A largely helical protein surface that mixes greasy side chains with charged ones poses a double problem: a binder has to cover the nonpolar atoms closely without stranding a charge away from water or a partner. The target here, a STAS domain-containing protein from Ignavibacterium, presented such a surface, and the binder was a nanobody (VHH).

Target sequence: MLDFERRMAYGFVIEKVNLSRATIKEAQEFKVLLDEDILRGHTIIIVDLSECEFMDSTFIGVLVVTFKKLVKLGGSLKIVKPGLFANSILNYTGSIEVFEIFDTLNDALSSIKDKKPLREEILN

Starting nanobody: QLQLVESGGGLVQAGGSMRLSCAASGTFKILVMGWHRQAPGKQRELVAKIVFGRPYYDDSVKGRFTISRDNTKNTVYLQMNSLKVEDTAVYYCAAVTGEGFVERYWGQGTQVTVSS

Computed backbone of the complex, before any changes:
């Protein structure tokens, strides 16, 4: 199983984190993947953390940097809620105030109405 | 270290208006500024916040309260209209910085009292 799994739904990119512990070890790879999504013209990215039980400050920092980039492009970063311990870390640090967090992937997708996919085949 | 200075609280009649201000001192880049409130016997709850220029409101204040931010002064404002007795609370300014690590800071709070 790959650490990060990209897929499309309704023309939006979903980056699933298949890590129970997402830390500095994986942060740079994830940053590269998110930067590639933005370069391909995606302005709305869903990050699915539902299997993630722990994140360190470096991995959270990647999410913050990506959120900043997307907001500047008129887009958004949508987060599917991590496990209880990782969510407690987000809450304790105040990071939860930065992100738009959803209970399920379907909730995150429902928050995005009438969005068209960017022309991904042109960027490839 | 970030310091938050609140002003503008006080006593107001139901149906009236009030404006809260909160200025952040320091050079840190601030990602989120906003307001929470704590009514007697209740827990502190979000009222409104601005995240990179996007306002968010608790349902209980939507349509009555307006949050805005002056980035040149690092100041957030809460315009409170159509005030109700239920809005009586201590209002706390909050800010979240994002230079390096995410850190949340609280103001000391300002009392808002709405009388009937």
């Amino acid at each position: 199983m790959l650490d990060f799994e990209r897929r499309m739904a309704y023309g939006f990119v979903i980056e699933k984190v298949n890590l129970s512990r997402a830390t500095i070890k994986e942060a740079q790879e994830f940053k590269v993947l998110l930067d590639e999504d933005i370069l391909r013209g995606h302005t709305i990215i869903i990050v699915d953390l539902s299997e993630c039980e722990f994140m360190d400050s470096t991995f959270i920092g990647v999410l913050v940097v990506t959120f900043k980039k997307l907001v500047k492009l008129g887009g958004s970063l949508k987060i599917v809620k991590p496990g209880l311990f990782a969510n407690s870390i987000l809450n304790y640090t105040g990071s939860i105030e930065v992100f738009e967090i959803f209970d399920t992937l379907n909730d995150a997708l429902s928050s995005i109405k009438d969005k068209k996919p960017l022309r991904e085949e042109i960027l490839n | 270290q970030l310091q938050l200075v609140e002003s503008g609280g006080g006593l107001v009649q139901a149906g009236g208006s009030m404006r809260l201000s909160c200025a952040a001192s320091g050079t840190f880049k601030i990602l989120v500024m906003g307001w929470h409130r704590q009514a007697p016997g209740k827990q502190r709850e979000l009222v409104a916040k601005i995240v990179f220029g996007r306002p968010y409101y608790d349902d209980s204040v939507k349509g009555r309260f307006t949050i805005s931010r002056d980035n040149t002064k690092n100041t957030v404002y809460l315009q409170m209209n159509s005030l109700k007795v239920e809005d009586t609370a201590v209002y706390y300014c909050a800010a979240v910085t994002g230079e390096g690590f995410v850190e949340r800071y609280w103001g000391q709070g300002t009392q808002v009292t709405v009388s009937s």

Numbering runs sequentially along each chain and follows no antibody scheme. Nothing was measured; every structure and effect described came from a structure prediction model. Each variant carried one substitution in the nanobody and was compared with the incumbent, the best design up to that point.

## Variant 1: V32->R

V32->R, in CDR1, was predicted to diminish binding. A small nonpolar side chain became long and cationic, but neither the starting design nor this variant was placed reliably on the target, so no contact could explain the loss.

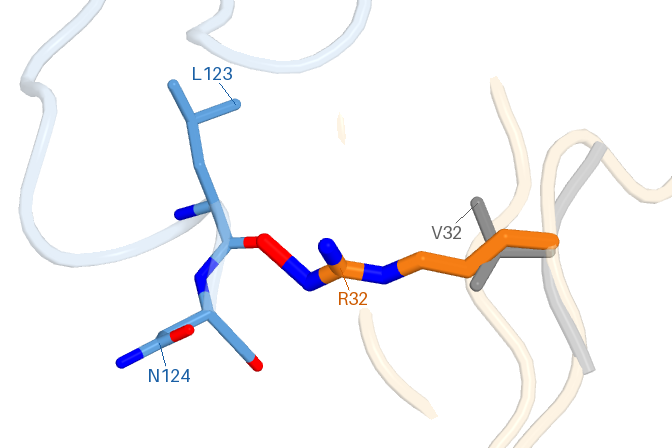
V32->R near target L123 and N124, with the old binder overlaid on the new pose, the old side chain gray, the new one orange and target residues blue. These views use one predicted model apiece and draw its polar contacts as dashes; only those that persist from model to model count as bonds in the text.

## Variant 2: F52->N

In CDR2, F52->N diminished predicted binding. Exchanging an aromatic ring for a small amide removed nonpolar surface, though the docking remained too uncertain to say what that surface might have touched.

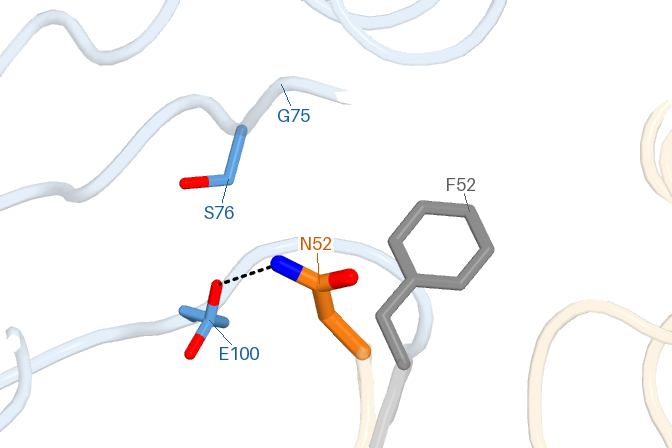
F52->N near target G75, S76 and E100, with the old binder overlaid on the new pose.

## Variant 3: F52->D

An acid at the same position, F52->D, was also expected to diminish binding. Carboxylates are costly to remove from water, but without a dependable complex that explanation was conjecture.

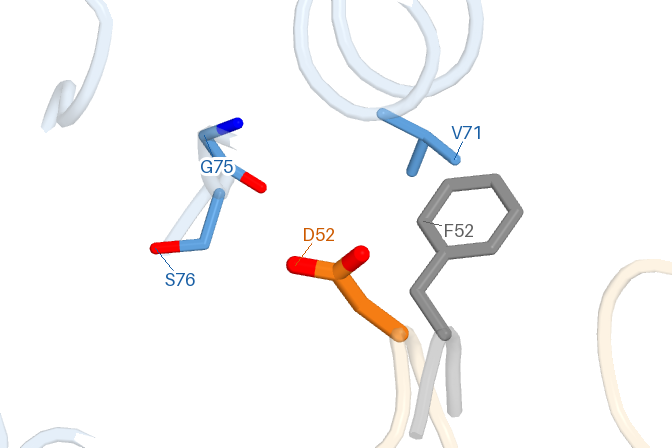
F52->D near target V71, G75 and S76, with the old binder superposed on the new pose.

## Variant 4: R104->H

With R104->H in CDR3, computed binding diminished. Histidine is shorter than arginine and mostly neutral; the unsettled binding mode left open whether reach or charge mattered.

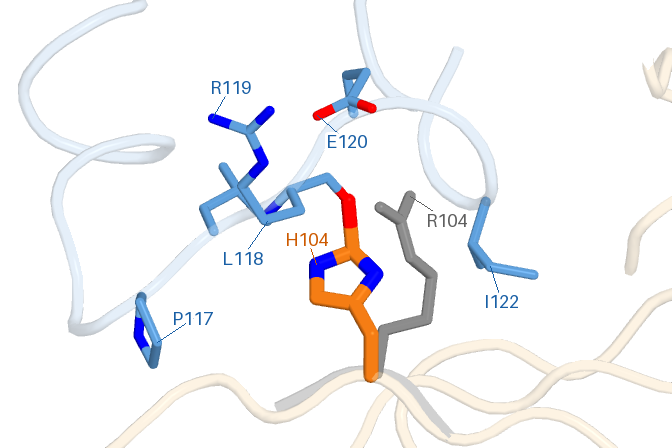
R104->H near target P117, L118, R119, E120 and I122, shown as an overlay on the new pose.

## Variant 5: R54->Q

The CDR2 substitution R54->Q was predicted to diminish binding. Glutamine kept hydrogen-bonding groups and gave up the positive charge, but again there were no trustworthy contacts to interpret.

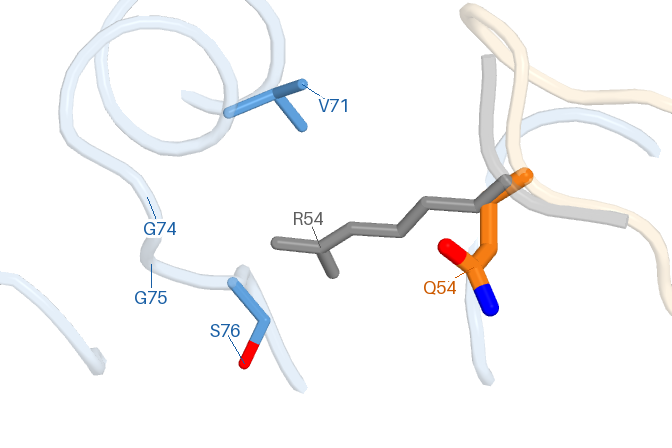
R54->Q with target V71, G74, G75 and S76.

## Variant 6: R104->F

R104->F put an aromatic ring in CDR3 and diminished modelled binding. The nanobody still had no well-defined position on the target, leaving the cause unclear, and the starting design remained the incumbent.

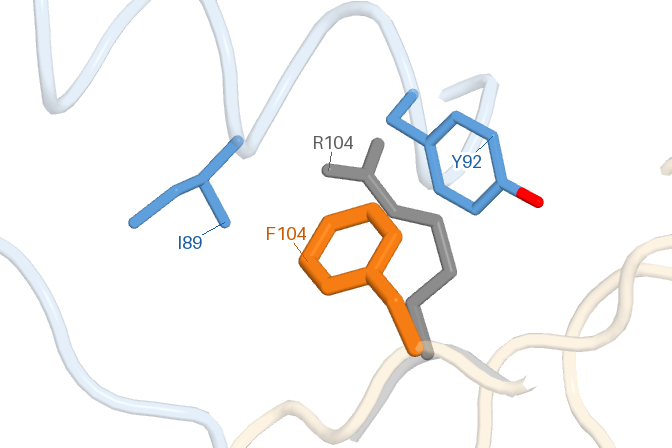
R104->F near target I89 and Y92, with the old binder overlaid on the new pose.

## Variant 7: F52->L

F52->L, in CDR2, was predicted to boost binding greatly, and this variant became the incumbent. Where the phenylalanine design had docked ambiguously, L52 now lay against target F67, K68 and V71, along one face of a helix. Leucine probably suited this patch because it was nonpolar, unlike asparagine or aspartate, yet smaller and more adaptable than an aromatic ring.

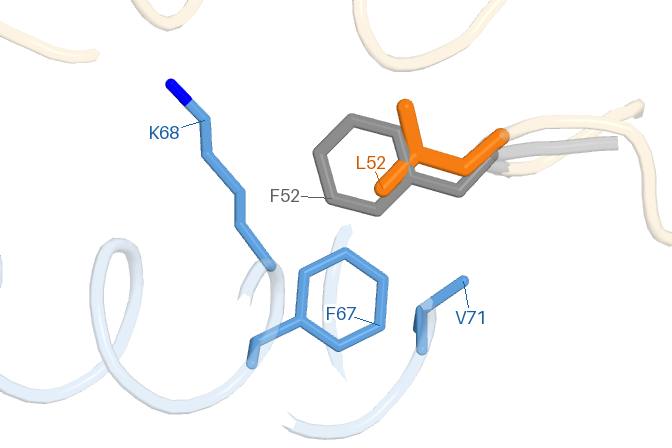
F52->L with target F67, K68 and V71.

## Variant 8: K29->D

Reversing a CDR1 charge with K29->D boosted predicted binding. The lysine had made no persistent contact, whereas the aspartate formed a salt bridge with target K68. A possible repulsion between like charges had apparently become an attraction, and D29 was carried forward.

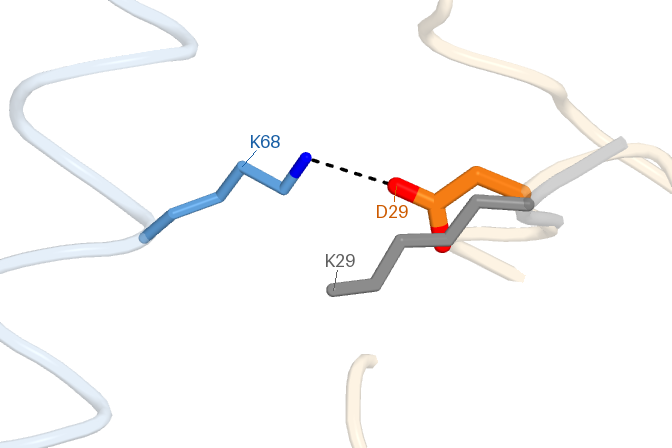
K29->D with target K68.

## Variant 9: V32->I

V32->I added one carbon in CDR1 and was predicted to diminish binding sharply. Valine had rested against target E97 and V98; with isoleucine, the complex could no longer be placed reliably. Perhaps there was no room for extra bulk on a side chain branched so near the backbone.

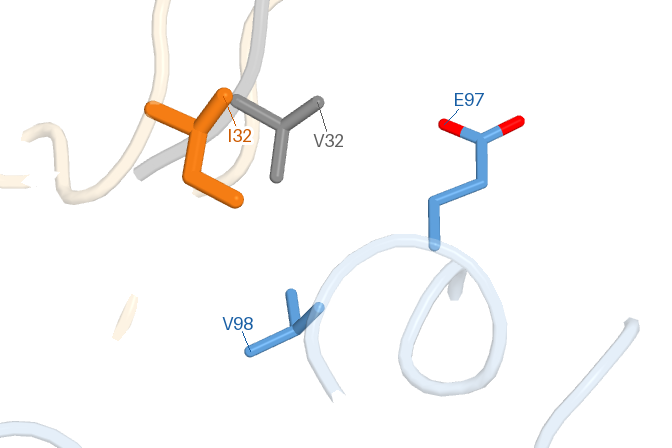
V32->I with target E97 and V98.

## Variant 10: V32->M

V32->M was expected to boost binding, and it was kept. Methionine retained valine's contact with target E97 but not with V98, and binder K49 lost its salt bridge to E97, so the contacts alone did not explain the gain. A flexible, unbranched, neutral chain may have fitted where isoleucine could not, without introducing arginine's charge.

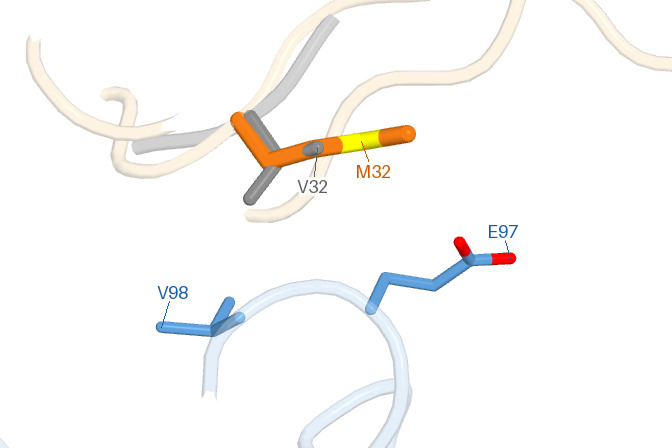
V32->M with target E97 and V98.

## Variant 11: V96->R

In CDR3, V96->R severely diminished computed binding. Valine had nestled against target G94, E97 and V98, and the arginine variant had no credible docking. Although an acid lay nearby, the space was probably too confined for a long, charged side chain.

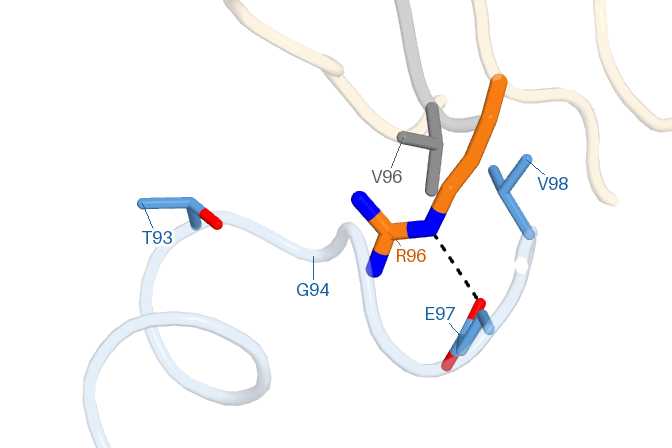
V96->R with target T93, G94, E97 and V98.

## Variant 12: V51->M

Predicted binding was greatly diminished by V51->M in CDR2. Valine had touched both target F67 and V98, spanning two helices, and with methionine the binding mode became uncertain. The exchange that had helped at binder position 32 thus did not transfer, possibly because this spot needed a compact side chain.

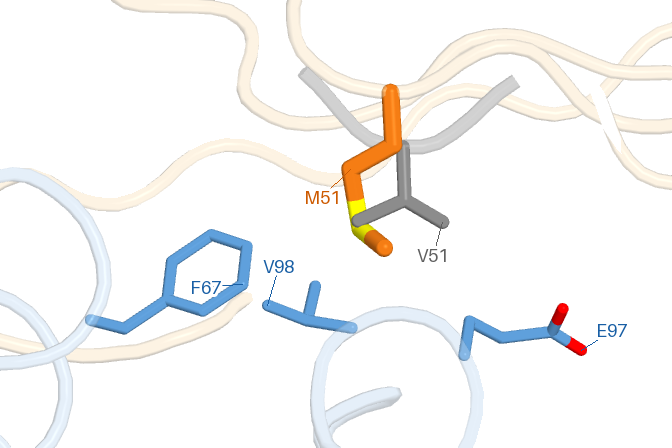
V51->M with target F67, E97 and V98.

## Variant 13: L52->W

L52->W, in CDR2, was predicted to diminish binding. Tryptophan met the same target residues as leucine, F67, K68 and V71, so no lost partner accounted for the result. Together with the earlier phenylalanine, it suggested that a rigid ring fitted this helical face less well than leucine.

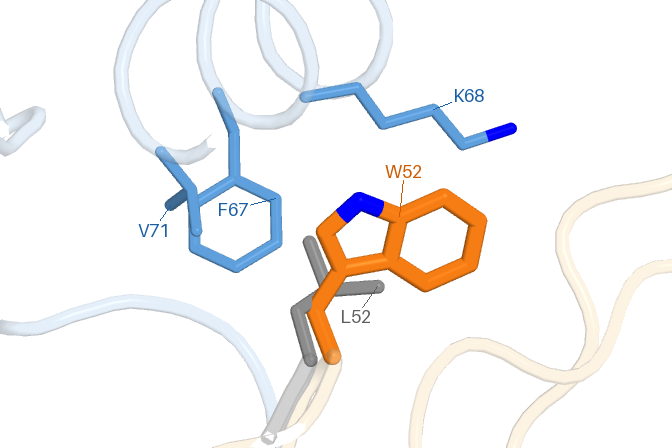
L52->W with target F67, K68 and V71.

## Variant 14: R54->F

R54->F left predicted binding essentially unchanged, and the incumbent stayed. The CDR2 arginine had hydrogen-bonded to the backbone of target G75, in a loop, while phenylalanine leaned on target E121 instead. One contact may have offset the other, a compensation that glutamine perhaps could not offer in the starting design.

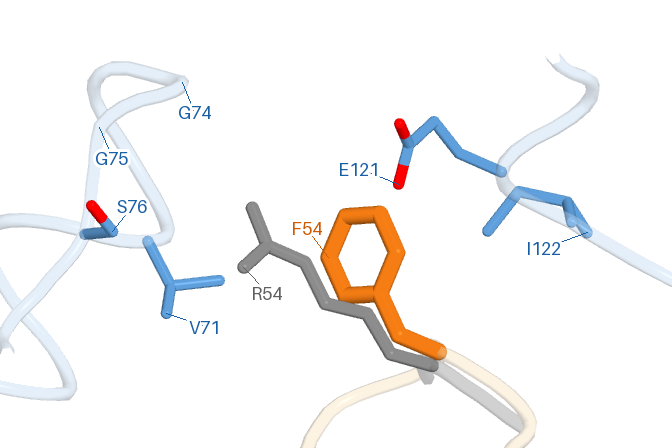
R54->F with target V71, G74, G75, S76, E121 and I122.

## Variant 15: G98->F

The CDR3 substitution G98->F boosted modelled binding and entered the incumbent. Glycine had had no consistent partner, but the new ring covered target G61, V64 and V65. A glycine in a helix leaves a shallow hollow, here bordered by valines, and phenylalanine plausibly helped by burying that nonpolar surface.

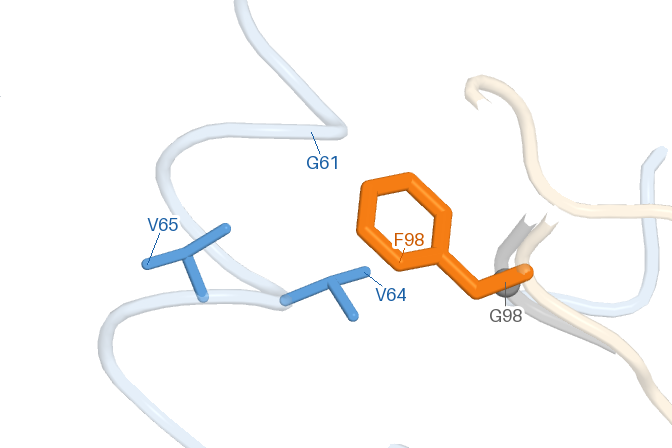
G98->F with target G61, V64 and V65.

## Variant 16: V96->L

V96->L was predicted to diminish binding steeply. Of valine's target partners, G94, E97 and V98, leucine kept only G94. The damage spread along CDR3: binder V102 left target S95, and binder R104 lost both its main-chain hydrogen bond with target T93 and its contact with G94. As suspected for arginine, a larger side chain seemed not to fit, and it probably levered the loop away.

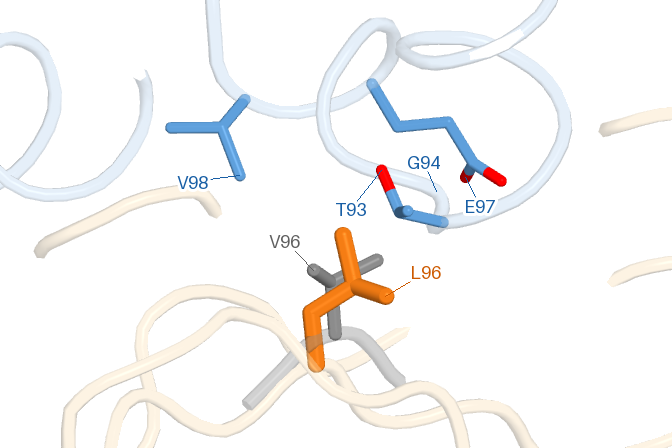
V96->L with target T93, G94, E97 and V98.

## Variant 17: L52->D

With L52->D, computed binding diminished. Aspartate still reached target V71 but gave up F67 and K68. Binder R54 also lost its hydrogen bond to target G75, and binder V96 its contact with target E97. No salt bridge to K68 appeared, suggesting that nonpolar coverage mattered more here than complementary charge.

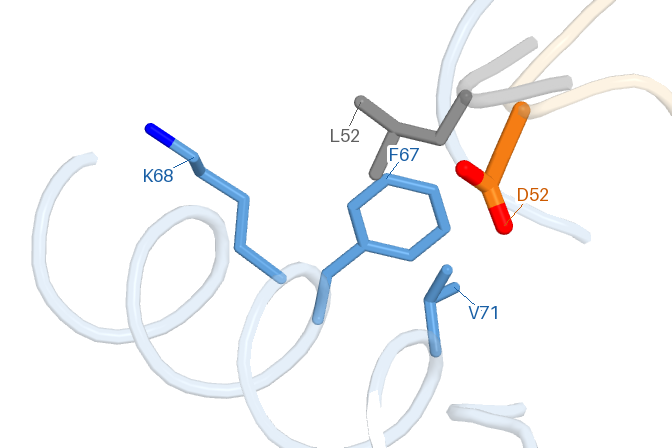
L52->D with target F67, K68 and V71.

## Variant 18: V102->S

V102->S, in CDR3, was expected to diminish binding greatly. Valine had sat against target S95; serine hydrogen-bonded to it and touched target T93. Binder E103 gained a main-chain hydrogen bond with T93, while binder V96 lost contact with target E97. The contacts did not readily explain so large a drop, though the new hydrogen bonds may merely have replaced bonds to water while the loop's packing suffered.

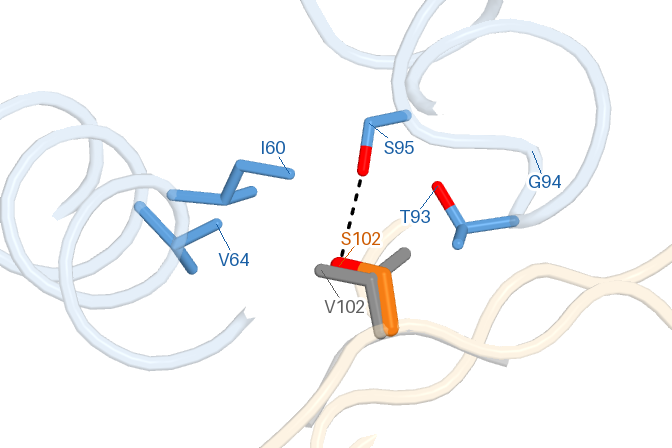
V102->S with target I60, V64, T93, G94 and S95.

## The best design and the target's preferences

The best design was variant 15, combining K29->D, V32->M, F52->L and G98->F. It was predicted to bind far better than the start, through a confidently modelled interface.

Final nanobody: QLQLVESGGGLVQAGGSMRLSCAASGTFDILMMGWHRQAPGKQRELVAKIVLGRPYYDDSVKGRFTISRDNTKNTVYLQMNSLKVEDTAVYYCAAVTFEGFVERYWGQGTQVTVSS

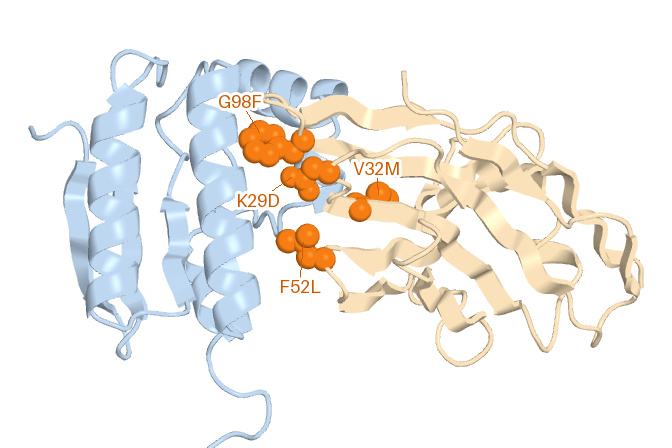
The whole final complex, with the target pale blue, the binder pale orange and side chains that differ from the start as orange spheres.

Along the target helix bearing G61 to V71, the predictions favored nonpolar coverage: an aromatic ring at binder position 98 over target G61, V64 and V65, and leucine at binder position 52 against target F67, K68 and V71. An acid at binder position 29 paired with the charge of K68, while binder L31 and V51 bridged from this helix to target V98.

Around target N91 to V98, they favored compact valines at binder positions 96 and 102 and a flexible methionine at 32. Target E97 was surrounded by polar partners, with a salt bridge from binder R104, a hydrogen bond from framework H36 and another to its backbone from binder K49. R104 also hydrogen-bonded to the backbone of target N91 and T93. Binder position 54 was more permissive, accepting arginine or phenylalanine about equally.

The predictions argued against enlarging binder V51 or V96, placing isoleucine or arginine at 32, putting aromatic or small polar residues at 52, and using serine at 102. Replacing R104 was disfavored too, although it was tested only while the docking was uncertain. Overall, they favored adding nonpolar bulk over uncovered target surface while keeping the closely packed valines as they were.